# Nanobody design against an Activator of Hsp90 ATPase homologue 1/2-like protein

The target is the Activator of Hsp90 ATPase homologue 1/2-like C-terminal domain-containing protein from Hyphomicrobiales.

Target sequence: MTRTLNAPRALVWKAWTEPEHIVRWWGPRNYTTKIIKQDVRVGGEWRYQQETPEGDAYVFIGKFLEVVEPEKLVNTFGVEGMFEDKTLVETHTFEERDGKTFYRSISRFDTIEERDGMVASGMEGGARESMDKLEELLADLQQA

Starting nanobody, numbered sequentially: EVQLVESGGGLVQAGGSLRLSCVASGIGADVKKMAWYRQPPGNERDWVATIFNDLLLYADSVKGRFTVSRDNAKNTLYLQMNSLEPEDTATYYCWDIRKPIWGQGTLVTVSS

The two are predicted to dock like this:
């Protein structure tokens, strides 16, 4: 996935790493995100809870594998109760171009079963909505 | 409130089979998005298997030996365990992915 974000890379990095920002953009619209852990360093854990409008709660978990501020973040990704002995790895890169940020993400799955599980969960659609919310957040932060 | 009750554990010899059940009860309960975990004596809980709508997922350690199924009309989740090994000895729990609620567990002991 690629996106050009209308914000400086330093601001985008803060939106990705600081809990007070993550709660505003991470997750589909109408879901509520709670940050349980956000330890942005190699070996650090991240853990977010999402509640749906129907009252279901999902817990997303992972660890940071690489942290190169402000240009690269690599983490594992999982959901409690799914894929817990598997490794899904997300690589996020941020490149500054003309005062904007070129964002790229790559997801790597170990098996076809893991890819199919991500599709069945609907997480790809949630990621698109999250990026839309991130763009709105970045615009809001720059108007203050 | 949703409640989960596991049953079907017991003592079995290595190479044997057991079938565990997990009954979900309460308003709105179903078994569509569930997982099995196990906790060996003196160790942490380990993920075993997941059923997520029609998707079935298994830990590598049990793949080919364990099978998850369900009966939606009875709100019951099953774990069929075949070719049991002493390393499968644990308390087995079912768990609702959407509502992180644990059952009481059912003990499985596999003798060598």
């Amino acid at each position: 996935m690629t996106r050009t974000l209308n914000a400086p890379r330093a601001l985008v990095w803060k939106a990705w790493t600081e809990p007070e920002h993550i709660v505003r953009w991470w997750g589909p619209r109408n879901y509520t995100t709670k940050i349980i852990k956000q330890d942005v360093r190699v070996g650090g854990e991240w853990r977010y809870q999402q509640e749906t409008p129907e009252g279901d709660a999902y817990v997303f978990i992972g660890k940071f594998l690489e942290v190169v501020e402000p240009e690269k973040l690599v983490n594992t990704f999982g959901v409690e109760g799914m894929f817990e002995d598997k490794t899904l790895v997300e690589t996020h890169t941020f490149e500054e171009r003309d005062g904007k940020t070129f964002y790229r993400s790559i997801s790597r799955f170990d098996t076809i079963e893991e890819r199919d599980g991500m599709v069945a969960s609907g997480m790809e659609g949630g990621a698109r909505e999250s990026m839309d919310k991130l763009e709105e957040l970045l615009a809001d932060l720059q108007q203050a | 409130e949703v409640q989960l009750v596991e049953s079907g554990g017991g003592l079995v010899q290595a190479g044997g089979s057991l079938r565990l059940s997990c009954v979900a009860s309460g308003i709105g309960a179903d078994v569509k998005k569930m997982a099995w975990y196990r906790q060996p004596p003196g160790n942490e809980r380990d993920w075993v298997a997941t059923i997520f709508n029609d998707l079935l997922l298994y830990a590598d350690s049990v793949k080919g030996r364990f099978t998850v199924s369900r009966d939606n009309a009875k709100n019951t989740l099953y774990l069929q365990m075949n070719s049991l090994e002493p390393e499968d000895t644990a308390t087995y729990y079912c768990w609702d992915i959407r509502k992180p609620i644990w059952g009481q567990g059912t003990l499985v002991t596999v003798s060598s």

Every structure and outcome here is computed, and none rests on a binding measurement.

## CDR3 and the CDR2 face

Step 1 makes I97L in CDR3, where the isoleucine rests against target Y58 and G81. The mutation is predicted to be neutral, so the starting design remains the parent, the running best on which each step builds. Leucine keeps both contacts and adds target M82, while small gains and losses elsewhere appear to cancel.

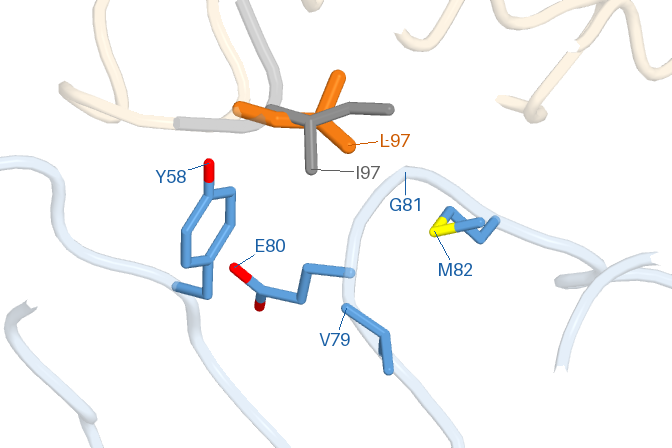
I97L near target Y58, G81 and M82, with the old side chain gray, the new one orange and target residues blue. In every panel, a dashed line is a polar contact in that particular model; the description keeps to bonds found in a majority of the models.

Step 2 combines K32N, L55Y, L57Y and P100A. In CDR2, L55 lies against target G117 and L57 against target F83 and E113; binder K32 has no lasting contact, and P100 only grazes target A57. The variant scores below the parent and is dropped. It has no reliable pose, and no single mutation can be blamed.

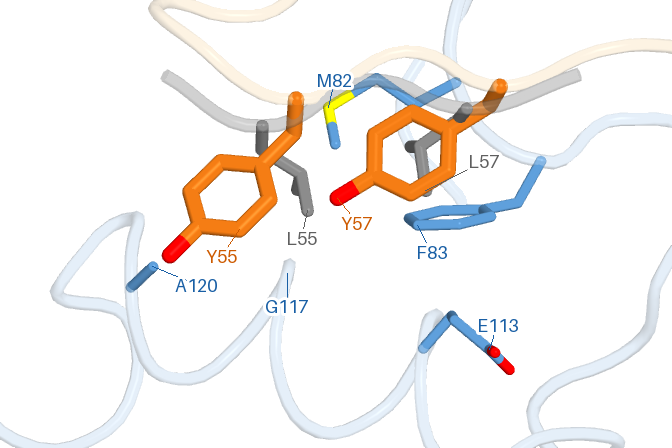
L57Y and L55Y with target F83, E113, G117 and A120.

Step 3 tries A59Y at a CDR2 alanine that just brushes target D85. By the model, this variant is less likely to bind. Its placement is uncertain, but there may be too little room for a ring beside the target's loop.

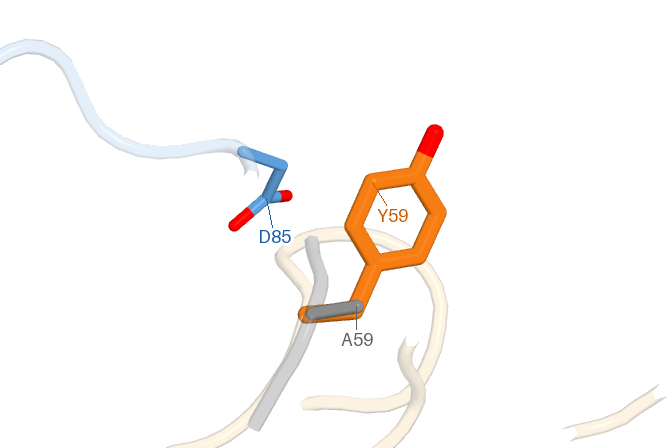
A59Y beside target D85.

Step 4 pairs Y58A with R98Y. The binder's Y58 only skims target K86 and E113, whereas R98 lies along target D56 and Y58 and forms a backbone-to-backbone hydrogen bond with target A57. The calculation strongly disfavors the pair and yields no dependable pose. Losing a flexible, positive side chain near target D56 is a plausible cause, though untested alone.

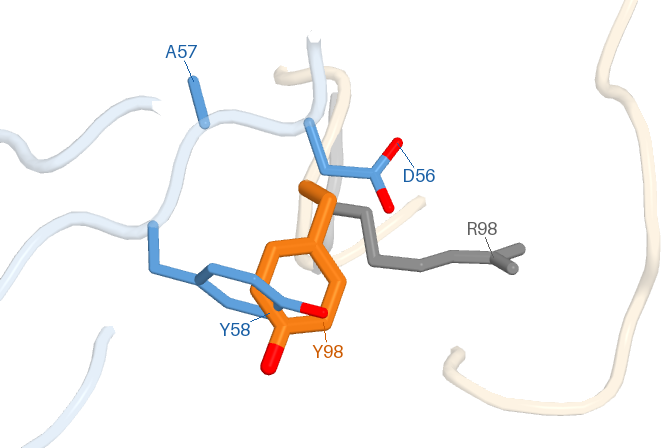
R98Y, overlaid on the parent's pose, with target D56, A57 and Y58.

Step 5 is T50Q. This CDR2 threonine sits against target G81 and hydrogen-bonds to its backbone. The mutation is predicted to impair binding, and the complex becomes uncertain. Glutamine can also form hydrogen bonds, but is probably too long for a site so close to the target's main chain.

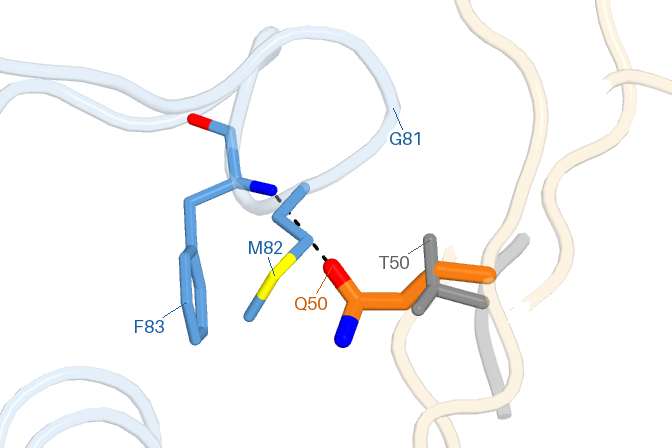
T50Q with target G81, M82 and F83.

Step 6 brings together K32N, F52W, L57M and P100A. The main contacts affected are in CDR2: F52 with target M82 and S121, and L57 with target F83 and E113. The set is predicted to be deleterious. No convincing pose emerges, although tryptophan could be too bulky for the space the phenylalanine fills.

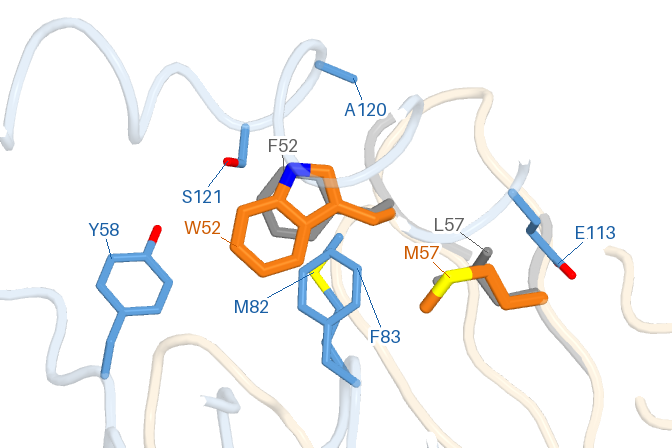
F52W and L57M with target M82, F83, E113 and S121.

Step 7 makes K32N, F52W, L57Y and P100A, altering the same contacts with a ring at binder position 57. It too scores below the parent, without a settled pose. Steps 2, 6 and 7 all share K32N and P100A, so they cannot convict any of their CDR2 mutations.

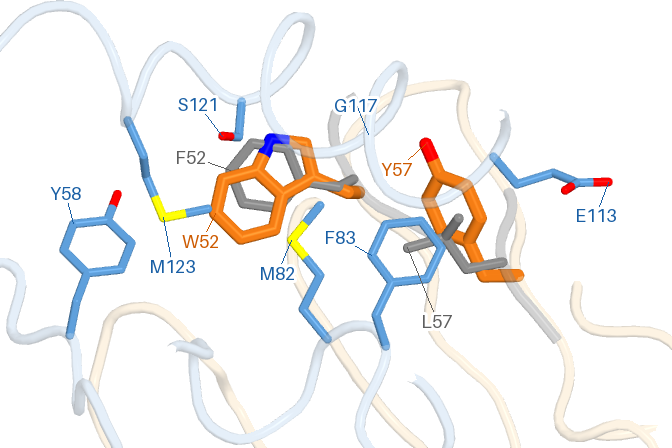
F52W and L57Y with target M82, F83, G117 and S121.

## Around the target's G81 loop and neighboring helix

Step 8 introduces A35S, L57K, W95H and I97H. Binder A35 touches target G81, L57 touches target F83 and E113, W95 covers target E80, and I97 meets target Y58 and G81. The model finds the variant far less likely to bind and cannot place it reliably. Making so much of a nonpolar face polar probably undermines its packing.

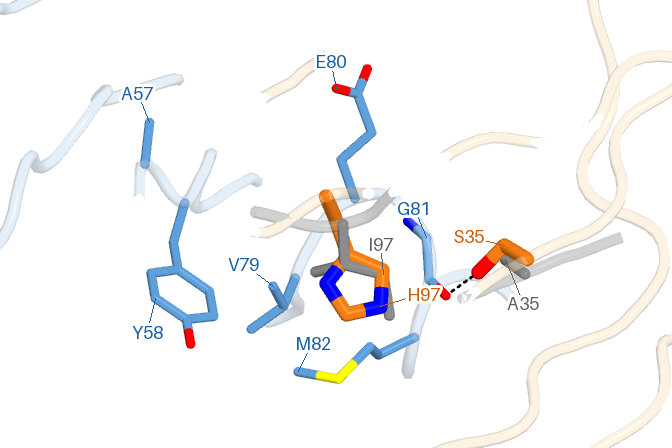
I97H and A35S with target Y58, E80, G81 and M82.

Step 9 carries A29S, K33D, L55V and L56I. In CDR1, A29 has no regular partner and K33 hydrogen-bonds to target Y58; in CDR2, L55 meets target G117 and L56 grazes target E113. The combination is predicted to impair binding severely, leaving no trustworthy pose. The charge reversal is one suspect, since it shortens a contacting side chain and adds an acid facing an acidic surface.

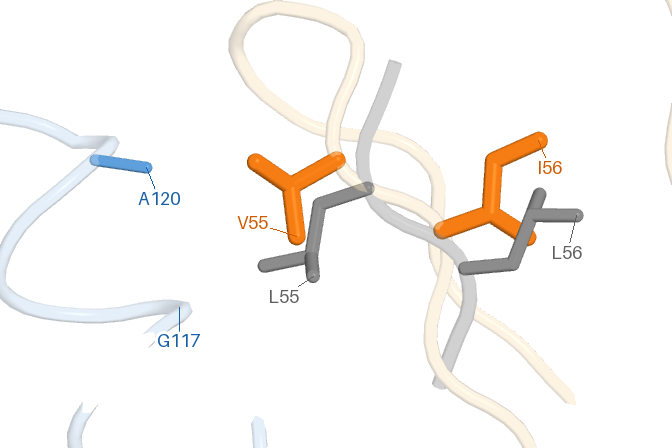
L55V and L56I with target G117 and A120.

Step 10 tests L56H, at the CDR2 leucine that hardly reaches target E113. The variant scores level with the parent, which is retained. Histidine makes no persistent target contact, suggesting that this position contributes little.

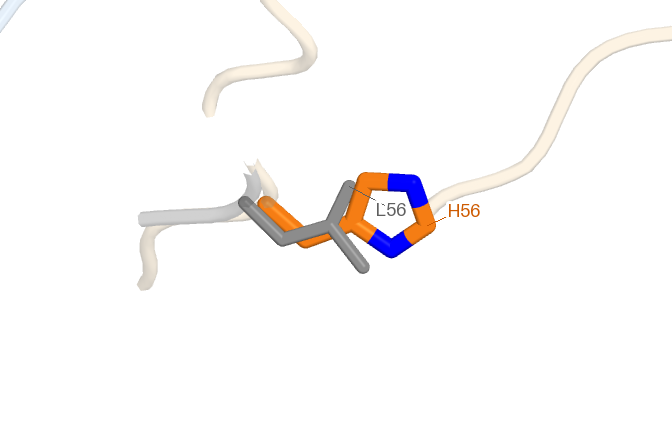
L56H, with no target residue close enough to draw.

Step 11 combines F52E, L57E, Y58N and R98K. These replace the binder's contacts with target M82 and S121 (F52), F83 and E113 (L57), and D56, A57 and Y58 (R98), along with its marginal tyrosine. The set is strongly disfavored by the calculation, and its pose is unresolved. Glutamates seem poor substitutes against methionine and phenylalanine, especially near target E113, but their effect is not isolated.

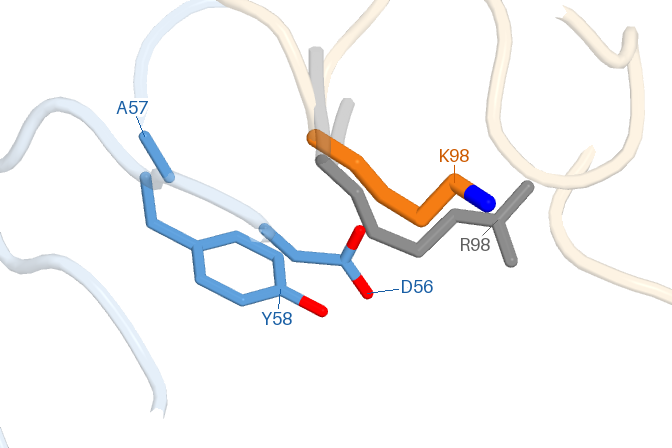
R98K with target D56, A57 and Y58.

Step 12 joins T50Y and F52H, changing the threonine bonded to target G81 and the ring against target M82 and S121. This variant scores far below the parent. With no credible pose, crowding by tyrosine and poorer nonpolar packing by histidine both remain possible explanations.

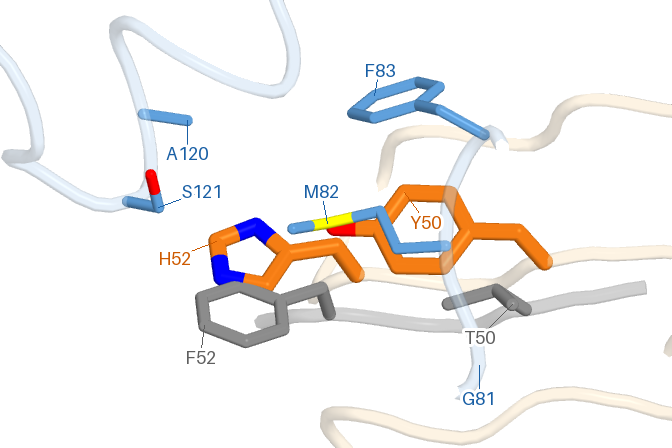
T50Y and F52H with target G81, M82 and S121.

Step 13 makes T50I alone, again at the hydrogen bond to target G81. It is predicted to be highly deleterious, and the model finds no firm pose. Isoleucine lacks the hydroxyl, but what it shares with glutamine and tyrosine is being larger than threonine, which points to limited space.

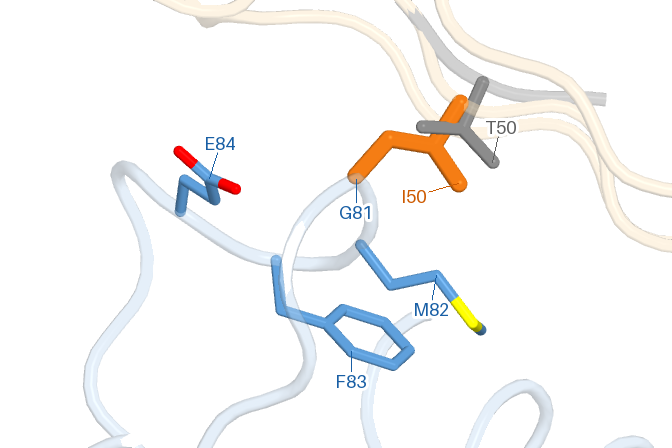
T50I, overlaid on the parent's pose, with target G81, M82, F83 and E84.

Step 14 is Y58S, at the binder tyrosine that skims target K86 and E113. The calculation is indifferent, and the parent stays. Serine has no stable contact, while binder W47 picks up target F83 and P100 settles against target A57. The ring appears dispensable, which shifts suspicion in step 4 toward R98Y.

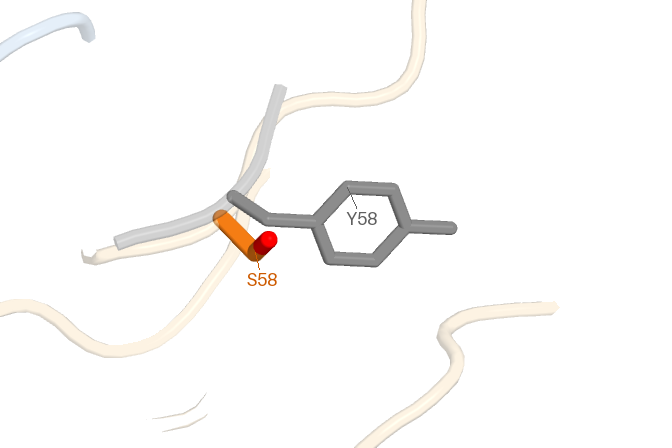
Binder Y58S, with no target residue close enough to draw.

## The contacts with target E80, G81 and F83

Step 15 pairs W95Y and R98K in CDR3, where W95 covers target E80 and R98 runs along target D56, A57 and Y58. The pair is predicted to improve binding and becomes the parent. Y95 hydrogen-bonds to target E80 and packs against both E80 and G81, while K98 preserves the arginine's contacts. Binder P100 gains target A57, although W47 loses target G81 and L55 loses target G117. The smaller ring may fit the loop better, but credit belongs to the pair.

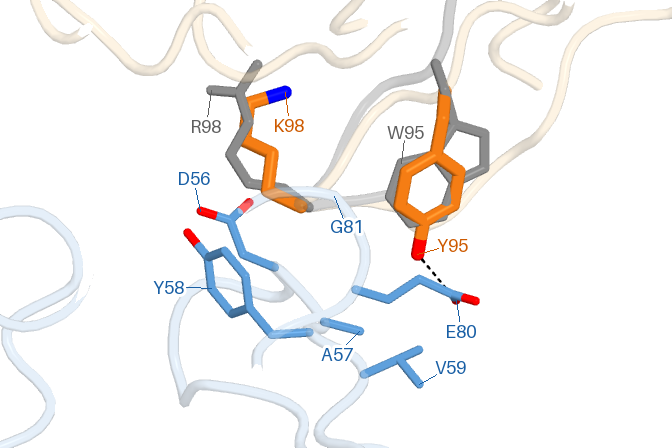
R98K and W95Y with target D56, A57, Y58, E80 and G81.

Step 16 makes L57Y alone; in this parent, the leucine rests against target E113. The variant scores above the parent and replaces it. Tyrosine now packs against target F83, and that aromatic contact plausibly explains the gain. Binder D60 recovers a backbone hydrogen bond to target D85, at the price of nearby like charges, while K63 loses its salt bridge to target E113. The losses in steps 2 and 7 therefore probably reflect the accompanying mutations or the earlier parent.

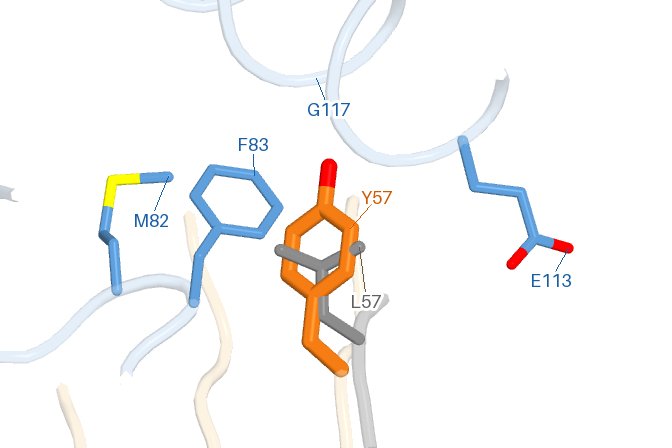
L57Y with target M82, F83, E113 and G117.

Step 17 tries Y95R, replacing the ring that hydrogen-bonds to target E80 and packs against E80 and G81. By the model, the variant is much less likely to bind, and it is discarded. Arginine forms a salt bridge with target E80 but no longer touches G81. Charge pairing apparently cannot replace a broad ring at this site.

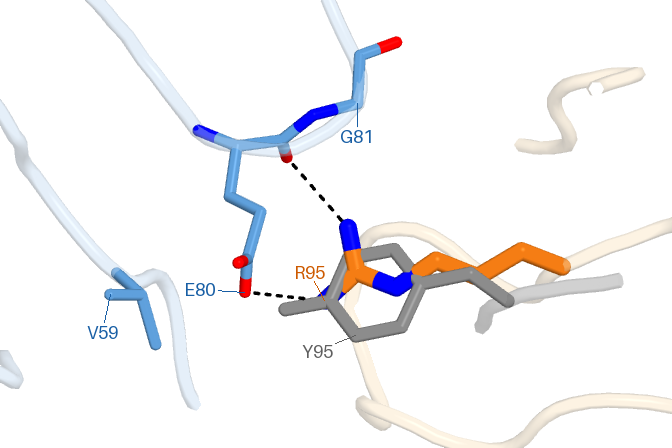
Y95R with target V59, E80 and G81.

Step 18 combines G28N, T50V, N53D and Y95F. Binder G28 and N53 have no consistent contacts, T50 hydrogen-bonds to the backbone of target G81, and Y95 bonds to target E80 while covering E80 and G81. The calculation favors the set, and it is kept. N28 and D53 remain uninvolved, F95 retains the packing without the hydrogen bond, and V50 only brushes target G81 and M82. Framework W47 now hydrogen-bonds to the G81 backbone and gains target M82 and F83. Valine, close to threonine in size, may permit this rearrangement, though no mutation is isolated.

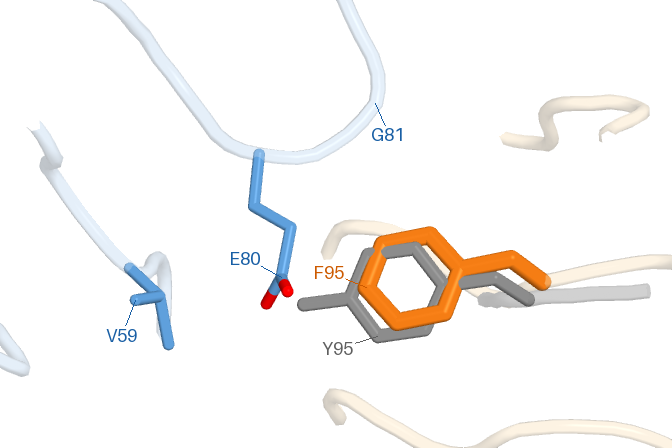
Y95F with target V59, E80 and G81.

## What this target wants from a binder

The best design carries G28N, T50V, N53D, L57Y, W95F and R98K. It scores far above the starting design, and its interface is predicted with confidence.

Best design: EVQLVESGGGLVQAGGSLRLSCVASGINADVKKMAWYRQPPGNERDWVAVIFDDLLYYADSVKGRFTVSRDNAKNTLYLQMNSLEPEDTATYYCFDIKKPIWGQGTLVTVSS

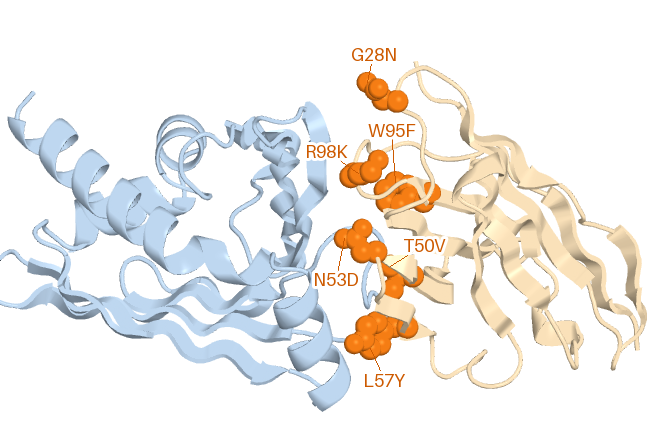
The whole complex, with the target pale blue, the binder pale orange and side chains that differ from the start as orange spheres.

The predictions favor a largely aromatic cradle for the target's loop from E80 to D85. Framework Y37 and W47, never mutated here, hydrogen-bond to the backbone of target G81, with binder A35 close by. Binder position 95 suits phenylalanine or tyrosine over target E80 and G81. Position 50 suits a small residue, threonine or, in the best design's context, valine. Position 97 accepts isoleucine or leucine.

In CDR2, the model favors nonpolar packing: F52 against target Y58, M82, S121 and M123, L55 against the helix at A120 and S121, and Y57 against F83, E113 and G117. Tyrosine at 57 is the only gain traced to a single mutation.

At the edges, the favored designs keep lysine or arginine at binder position 98 beside target D56, and K33 against target Y58. In the best design, binder D60 and K63 pair with target K86 and E113, respectively. Binder positions 56 and 58 appear tolerant.

The predictions argue against larger residues at binder position 50, tyrosine at 59 and arginine at 95. Less directly, because they appear only in combinations, they discourage acids at 33, 52 and 57, replacing F52, and making the central packing residues polar.